Target, an AlpA family phage regulatory protein: MTQSHSQSKKLIPGTEVTSIVGFGRTKLNLLVKAGKFPQPIRFSQNFIRWDLEEVEAWIEEQKATRV

Starting nanobody (VHH): QVQLQESGGGLVQPGGSLRLSCAASGFTVNDNRMYWVRQAPEKGLEWVSTILRGSNKAYYKDSVKGRFTVSRDNAKNTLYLQMNSLKPEDAAQYYCAKNKGPGPYLLYSVAGLDYRGQGTQVTVSS

Residues are numbered sequentially along each chain, not by an antibody scheme. Nothing was tested at the bench: all structures and binding effects were a model's predictions.

The target's site combined an acidic helix, carrying E53, E54, A57, W58, E60 and E61, with a loop from G35 to P40. The binder's CDR1 (R33) and CDR2 (L52, R53, Y59) met the helix, while CDR3 reached both helix and loop. Each step mutated the best binder so far, called the template.

## Step 1: R33D/R53L/P104Y

Both arginines formed salt bridges with target E61, and P104 rested against target Q39. Computed binding fell sharply, and no reliable pose emerged. Removing positive charges and putting an acid near E61 probably hurt, though no mutation was isolated.

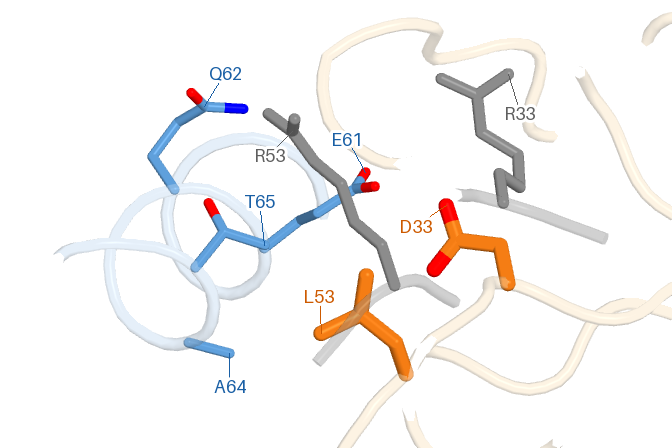
R53L and R33D near target E61, Q62, A64 and T65, with old side chains gray, new ones orange and target residues blue. Throughout, dashed lines are the polar contacts of just the one model drawn; the description keeps to bonds found in a majority of the models.

## Step 2: R33M/P102G

R33 paired with target E61, while P102 grazed target G35. By the model, this variant was less likely to bind. It could not be placed confidently, perhaps because methionine cannot supply the salt bridge.

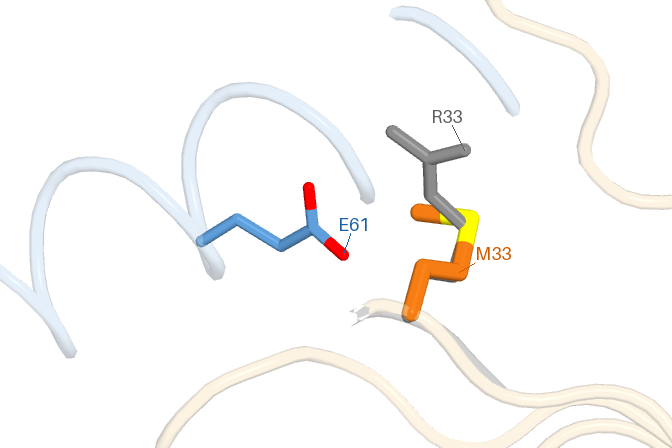
R33M beside target E61, overlaid on the template's pose.

## Step 3: G103T/Y105L

G103 brushed target G35; Y105 lay against target F37, P38, W58 and E61 and hydrogen-bonded to the W58 backbone. Computed binding was essentially unchanged, so the template stayed. L105 kept the F37, P38 and W58 contacts, suggesting that another hydrophobic side chain could serve, and binder S55 gained a hydrogen bond to target E60.

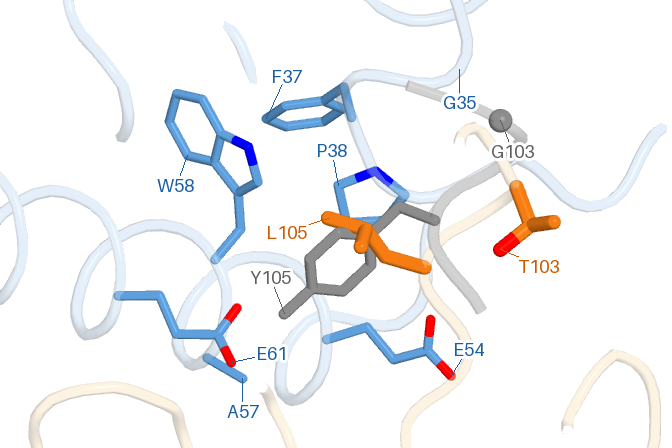
Y105L and G103T near target G35, F37, P38 and W58.

## Step 4: L106R/Y108G

L106 skimmed target Q39 and E54, and Y108 hydrogen-bonded to target E53. Computed binding went up, and this became the template. R106 only grazed E54, and G108 made no lasting contact. Positive charge may have suited the acidic helix, but the contacts did not explain the gain.

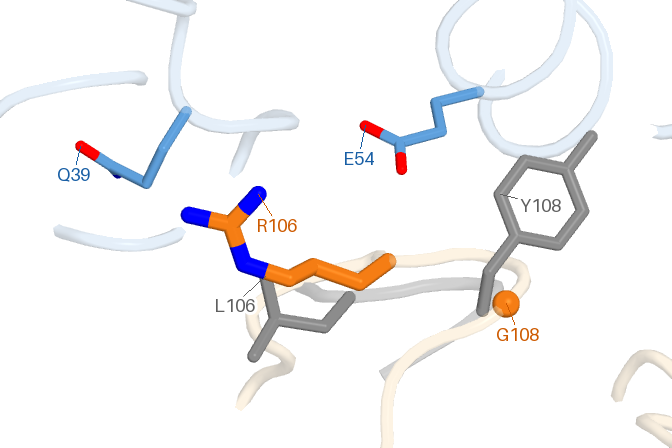
Y108G and L106R with target Q39 and E54, the old binder overlaid on the new pose.

## Step 5: P102T/Y105M

P102 had no stable partner, while Y105 covered target K36, F37, P38 and W58. The model judged the variant more likely to bind, and both mutations were kept. M105 covered the same patch, T102 met target G35, and binder P104 and R106 gained hydrogen bonds to the target's Q39 backbone. CDR3 apparently fitted the loop more closely.

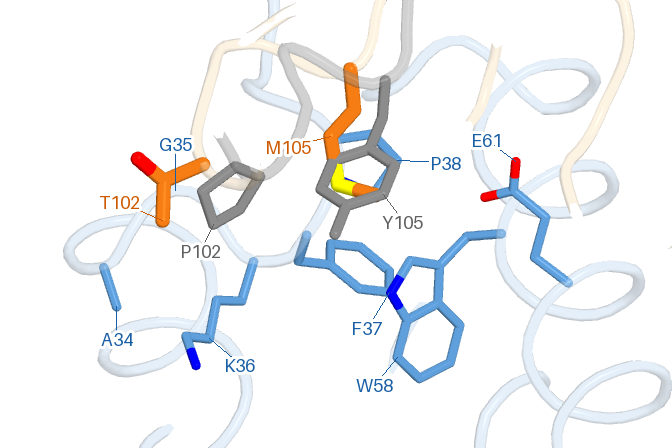
Y105M and P102T near target G35, K36, F37, P38 and W58.

## Step 6: R33Q/G54Y/L107N

R33 paired with target E61, and G54 grazed target A64. L107 sat against target E53, E54 and A57, its backbone hydrogen-bonded to E54. Computed binding dropped steeply, leaving no dependable pose. Losing either the salt bridge or leucine's packing could have contributed.

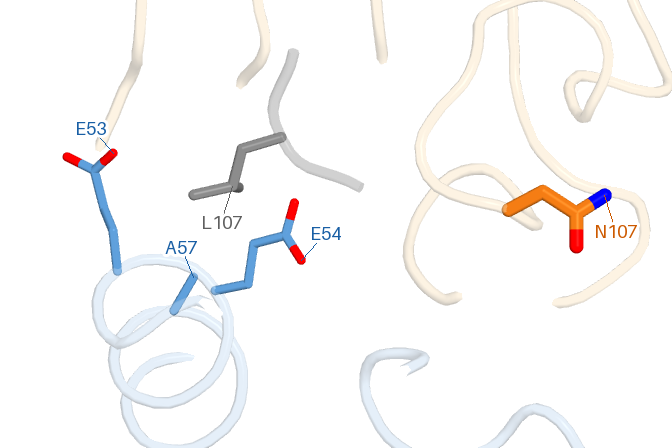
L107N near target E53, E54 and A57, overlaid on the template's pose.

## Step 7: R106Y/L107N

R106 bonded to the target's Q39 backbone and paired with its E54, while L107 lay against the helix. The model found binding far less likely and gave no trustworthy pose. Two neighboring anchors had plausibly gone at once.

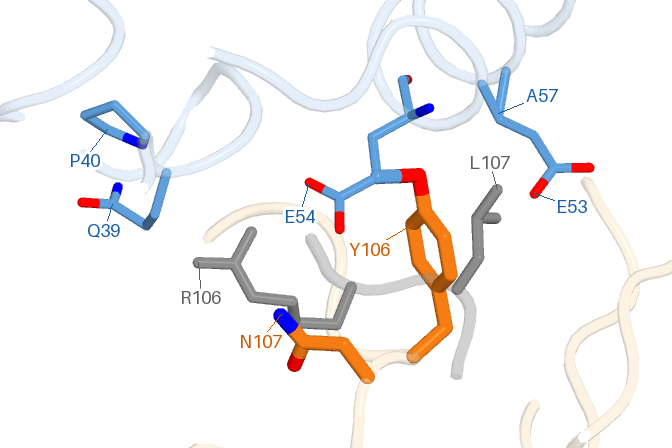
R106Y and L107N near target Q39, E53, E54 and A57.

## Step 8: G103A/M105Y

G103 shared a backbone hydrogen bond with target G35, and M105 covered the patch around target W58. Computed binding went down. Y105 hydrogen-bonded to target W58 and E61, but the pose shifted and the bonds to target G35 and Q39 disappeared. The gains on the helix seemingly did not repay the losses on the loop.

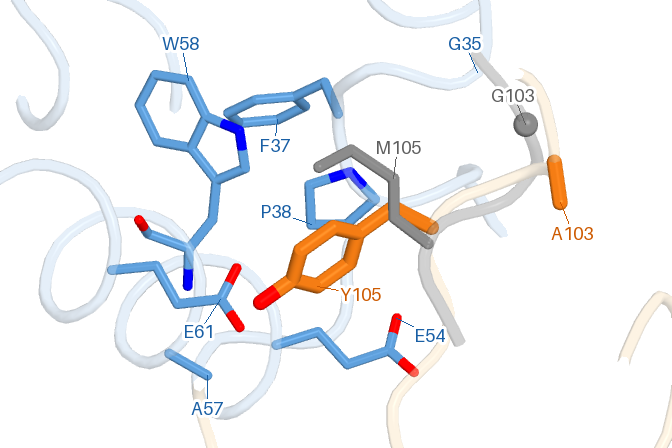
M105Y and G103A near target G35, F37, P38, W58 and E61.

## Step 9: L52I/Y59A

L52 touched target A57, E60 and E61; Y59 touched target E53 and A57. A large fall in computed binding followed. I52 lost E60, A59 scarcely reached E53, and several hydrogen bonds vanished elsewhere. New salt bridges from binder R53 and K57 apparently could not replace close packing on the helix.

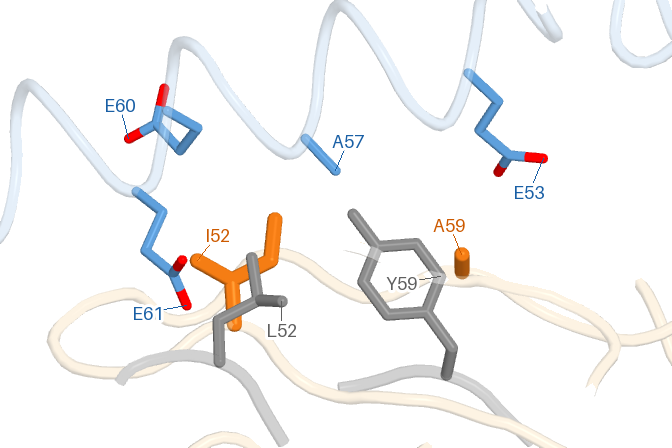
L52I and Y59A near target E53, A57, E60 and E61.

## Step 10: M105Y/R106Y

M105 occupied the target's W58 patch, and R106 linked target Q39 and E54. Binding became less likely, by the model. Y105 kept the patch, but Y106 merely leaned on Q39, so arginine's lost hydrogen bond and salt bridge were the likelier cause.

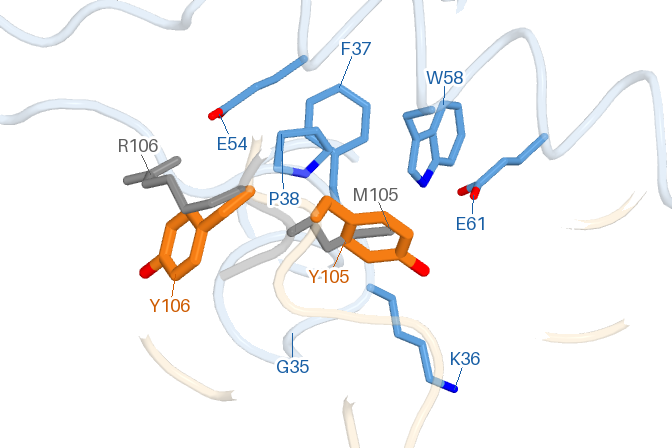
M105Y and R106Y near target F37, P38, E54 and W58.

## Step 11: G54P/M105E

G54 brushed target A64, and M105 lay on target K36, F37, P38 and W58. Computed binding plunged. P54 pressed against A64, while E105 lost steady contact and binder P104 moved onto K36, F37 and P38. Glutamate was probably ill suited to a hydrophobic patch bordered by acids.

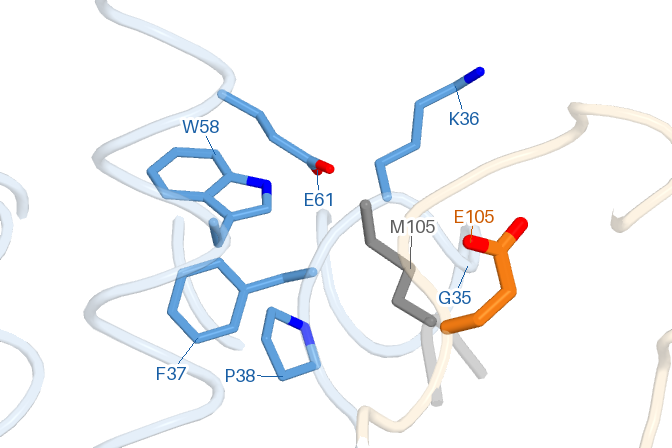
M105E near target K36, F37, P38, W58 and E61.

## Step 12: G103N/R106E

G103 bonded to target G35, and R106 to target Q39 and E54. The model rated this variant less likely to bind. The pose moved and those bonds were lost. E106 lay against target E54, where like charges presumably repelled.

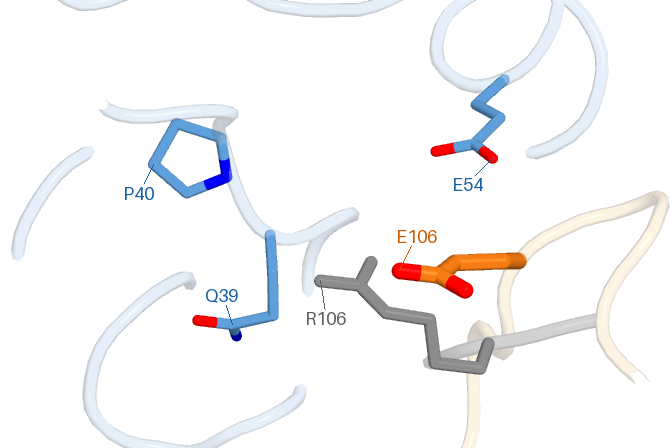
R106E near target Q39, P40 and E54.

## Step 13: T102Y/M105Y/R106S

T102 touched target G35, M105 the W58 patch, and R106 target Q39 and E54. Computed binding declined. Y102 reached target K36 and Y105 held the patch, but S106 hardly met E54, again suggesting that arginine's reach and charge mattered.

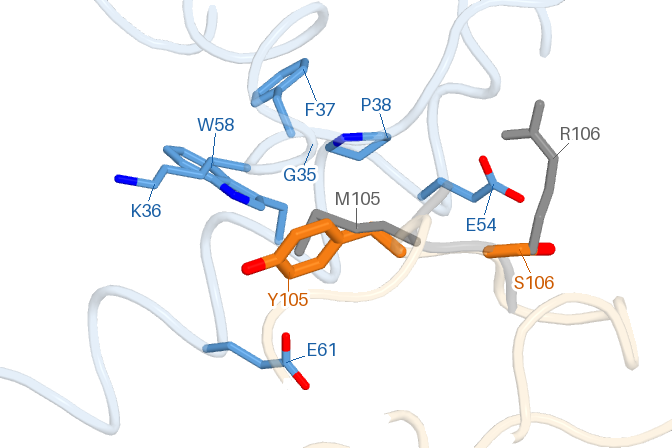
M105Y and R106S near target K36, F37, P38, E54 and W58.

## Step 14: R53S/G103Y/G108K

R53 contacted target E61 and T65, G103 bonded to target G35, and G108 had no regular partner. Computed binding rose, making this the template. S53 retained a backbone hydrogen bond to E61, and K108 formed a salt bridge with target E53. Y103 only skimmed the loop and M105 left its patch, so the new charge pair was a plausible, unisolated source of the gain.

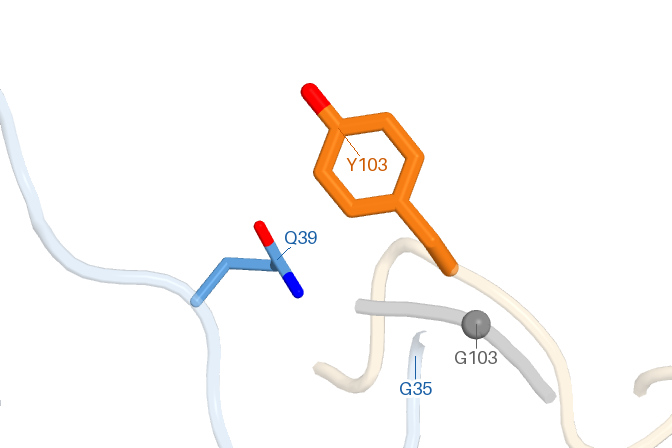
G103Y near target G35 and Q39.

## Step 15: P104F/M105Y/A111E

P104 grazed target Q39, M105 grazed target Q39 and E54, and A111 made no stable contact. By the model, the result was more likely to bind, and it became the template. F104 settled on target A34 and G35, while Y105 and E111 had no steady partners. Y103 now covered target G35 through P38 and W58, hydrogen-bonding to the G35 backbone and to target E61. CDR3 seemed to have rearranged, handing position 105's former role to 103.

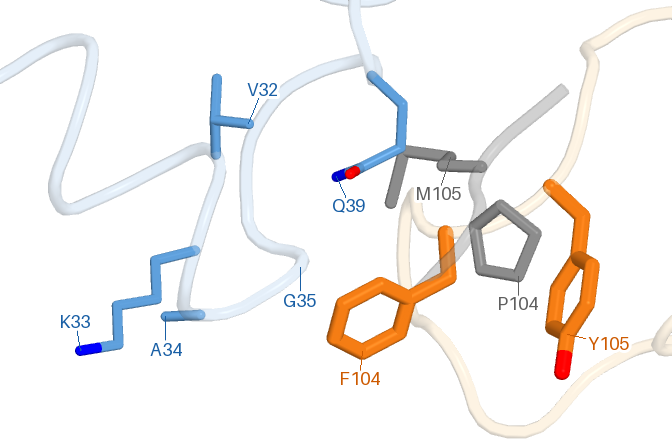
P104F and M105Y near target A34, G35 and Q39.

## Step 16: Y103F/R106K

Y103 filled the target's W58 patch and bonded to its E61; R106 held target Q39 and E54. Though both mutations were conservative, computed binding went down. F103 barely reached target G35, and K106 barely reached E54. Tyrosine's hydroxyl, arginine's branched hydrogen-bonding group, or both may have been needed.

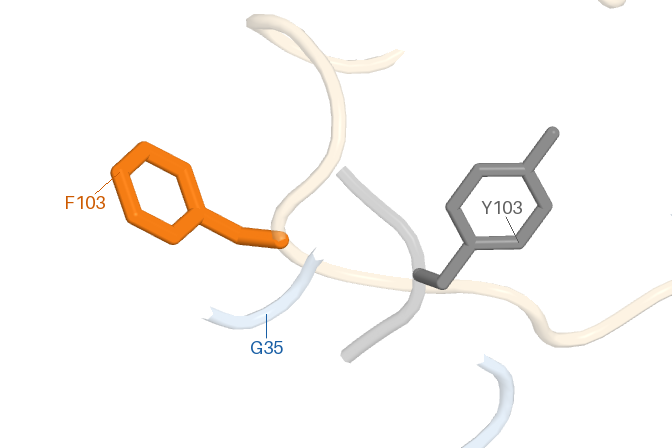
Y103F near target G35, the old binder overlaid on the new pose.

## Step 17: S53R/F104P/K108Y

S53 hydrogen-bonded to target E61, F104 rested on target A34 and G35, and K108 paired with target E53. The model made binding much less likely. In a shifted pose, R53 still touched E61, but P104 only brushed the loop and Y108 lay on target H5. Lost loop packing and the lost salt bridge probably both counted.

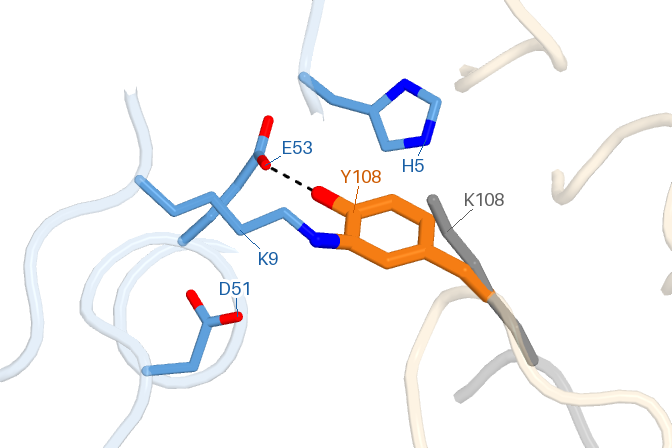
K108Y with target H5, K9, D51 and E53.

## Step 18: S53R/F104P

S53 held target E61 through backbone and side chain, and F104 covered target A34 and G35. Computed binding fell. R53 lacked serine's side-chain bond, P104 only grazed target Q39, and binder R106 lost packing. The drop was smaller than in step 17, which differed only by K108Y, supporting a role for lysine's salt bridge.

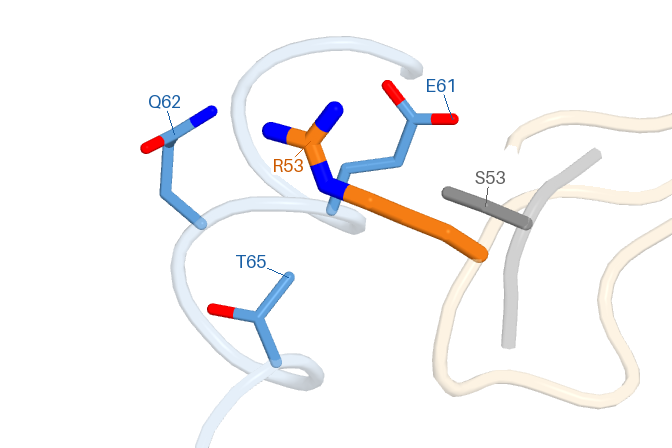
S53R near target E61, Q62 and T65.

## Step 19: S53N/S55N/L107N

The serines hydrogen-bonded to target E61 and E60 respectively, and L107 lay against target E53, E54 and A57. Computed binding went far down, with no credible pose. Every variant containing L107N fared this way, which implicated the leucine, although it was never mutated alone.

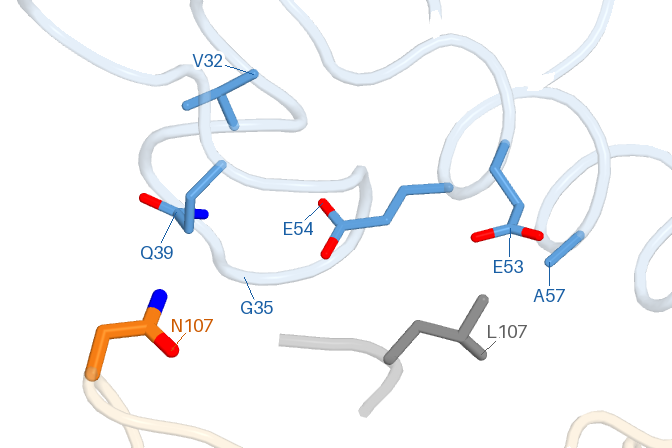
L107N near target E53, E54 and A57, overlaid on the template's pose.

## The best design and its interface

The step 15 template was best overall, with a confidently modelled interface, and was predicted to be far more likely to bind than the start. Its net mutations were R53S/P102T/G103Y/P104F/L106R/Y108K/A111E.

Final sequence: QVQLQESGGGLVQPGGSLRLSCAASGFTVNDNRMYWVRQAPEKGLEWVSTILSGSNKAYYKDSVKGRFTVSRDNAKNTLYLQMNSLKPEDAAQYYCAKNKGTYFYRLKSVEGLDYRGQGTQVTVSS

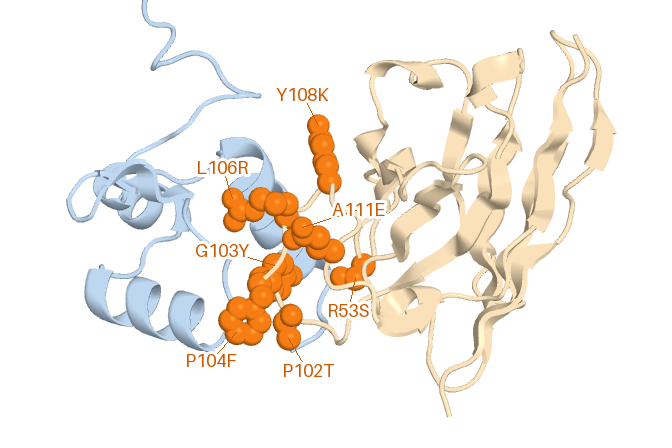
The final complex, with the target pale blue, the binder pale orange and side chains that differ from the start as orange spheres.

The predictions favored a binder that held helix and loop together. Along the helix, they favored positive side chains at binder 33, 106 and 108, facing target E61, E54 and E53 respectively, with arginine at 106 also reaching the target's Q39 backbone. Small hydroxyl side chains at binder 53 and 55 bonded to target E61 and E60, while binder L52, Y59 and L107 supplied bulky hydrophobic packing around target A57.

On the loop side, they favored phenylalanine at binder 104 against target A34 and G35, and a large, mostly nonpolar side chain over target F37, P38 and W58. That came first from binder 105 and finally from Y103, which also bonded to target E61. They disfavored variants that put acids at binder 33, 105 or 106, removed the positive charges at 33, 106 or 108, shrank Y59, or made L107 polar. Because mutations came in groups, most of these preferences remained inferences.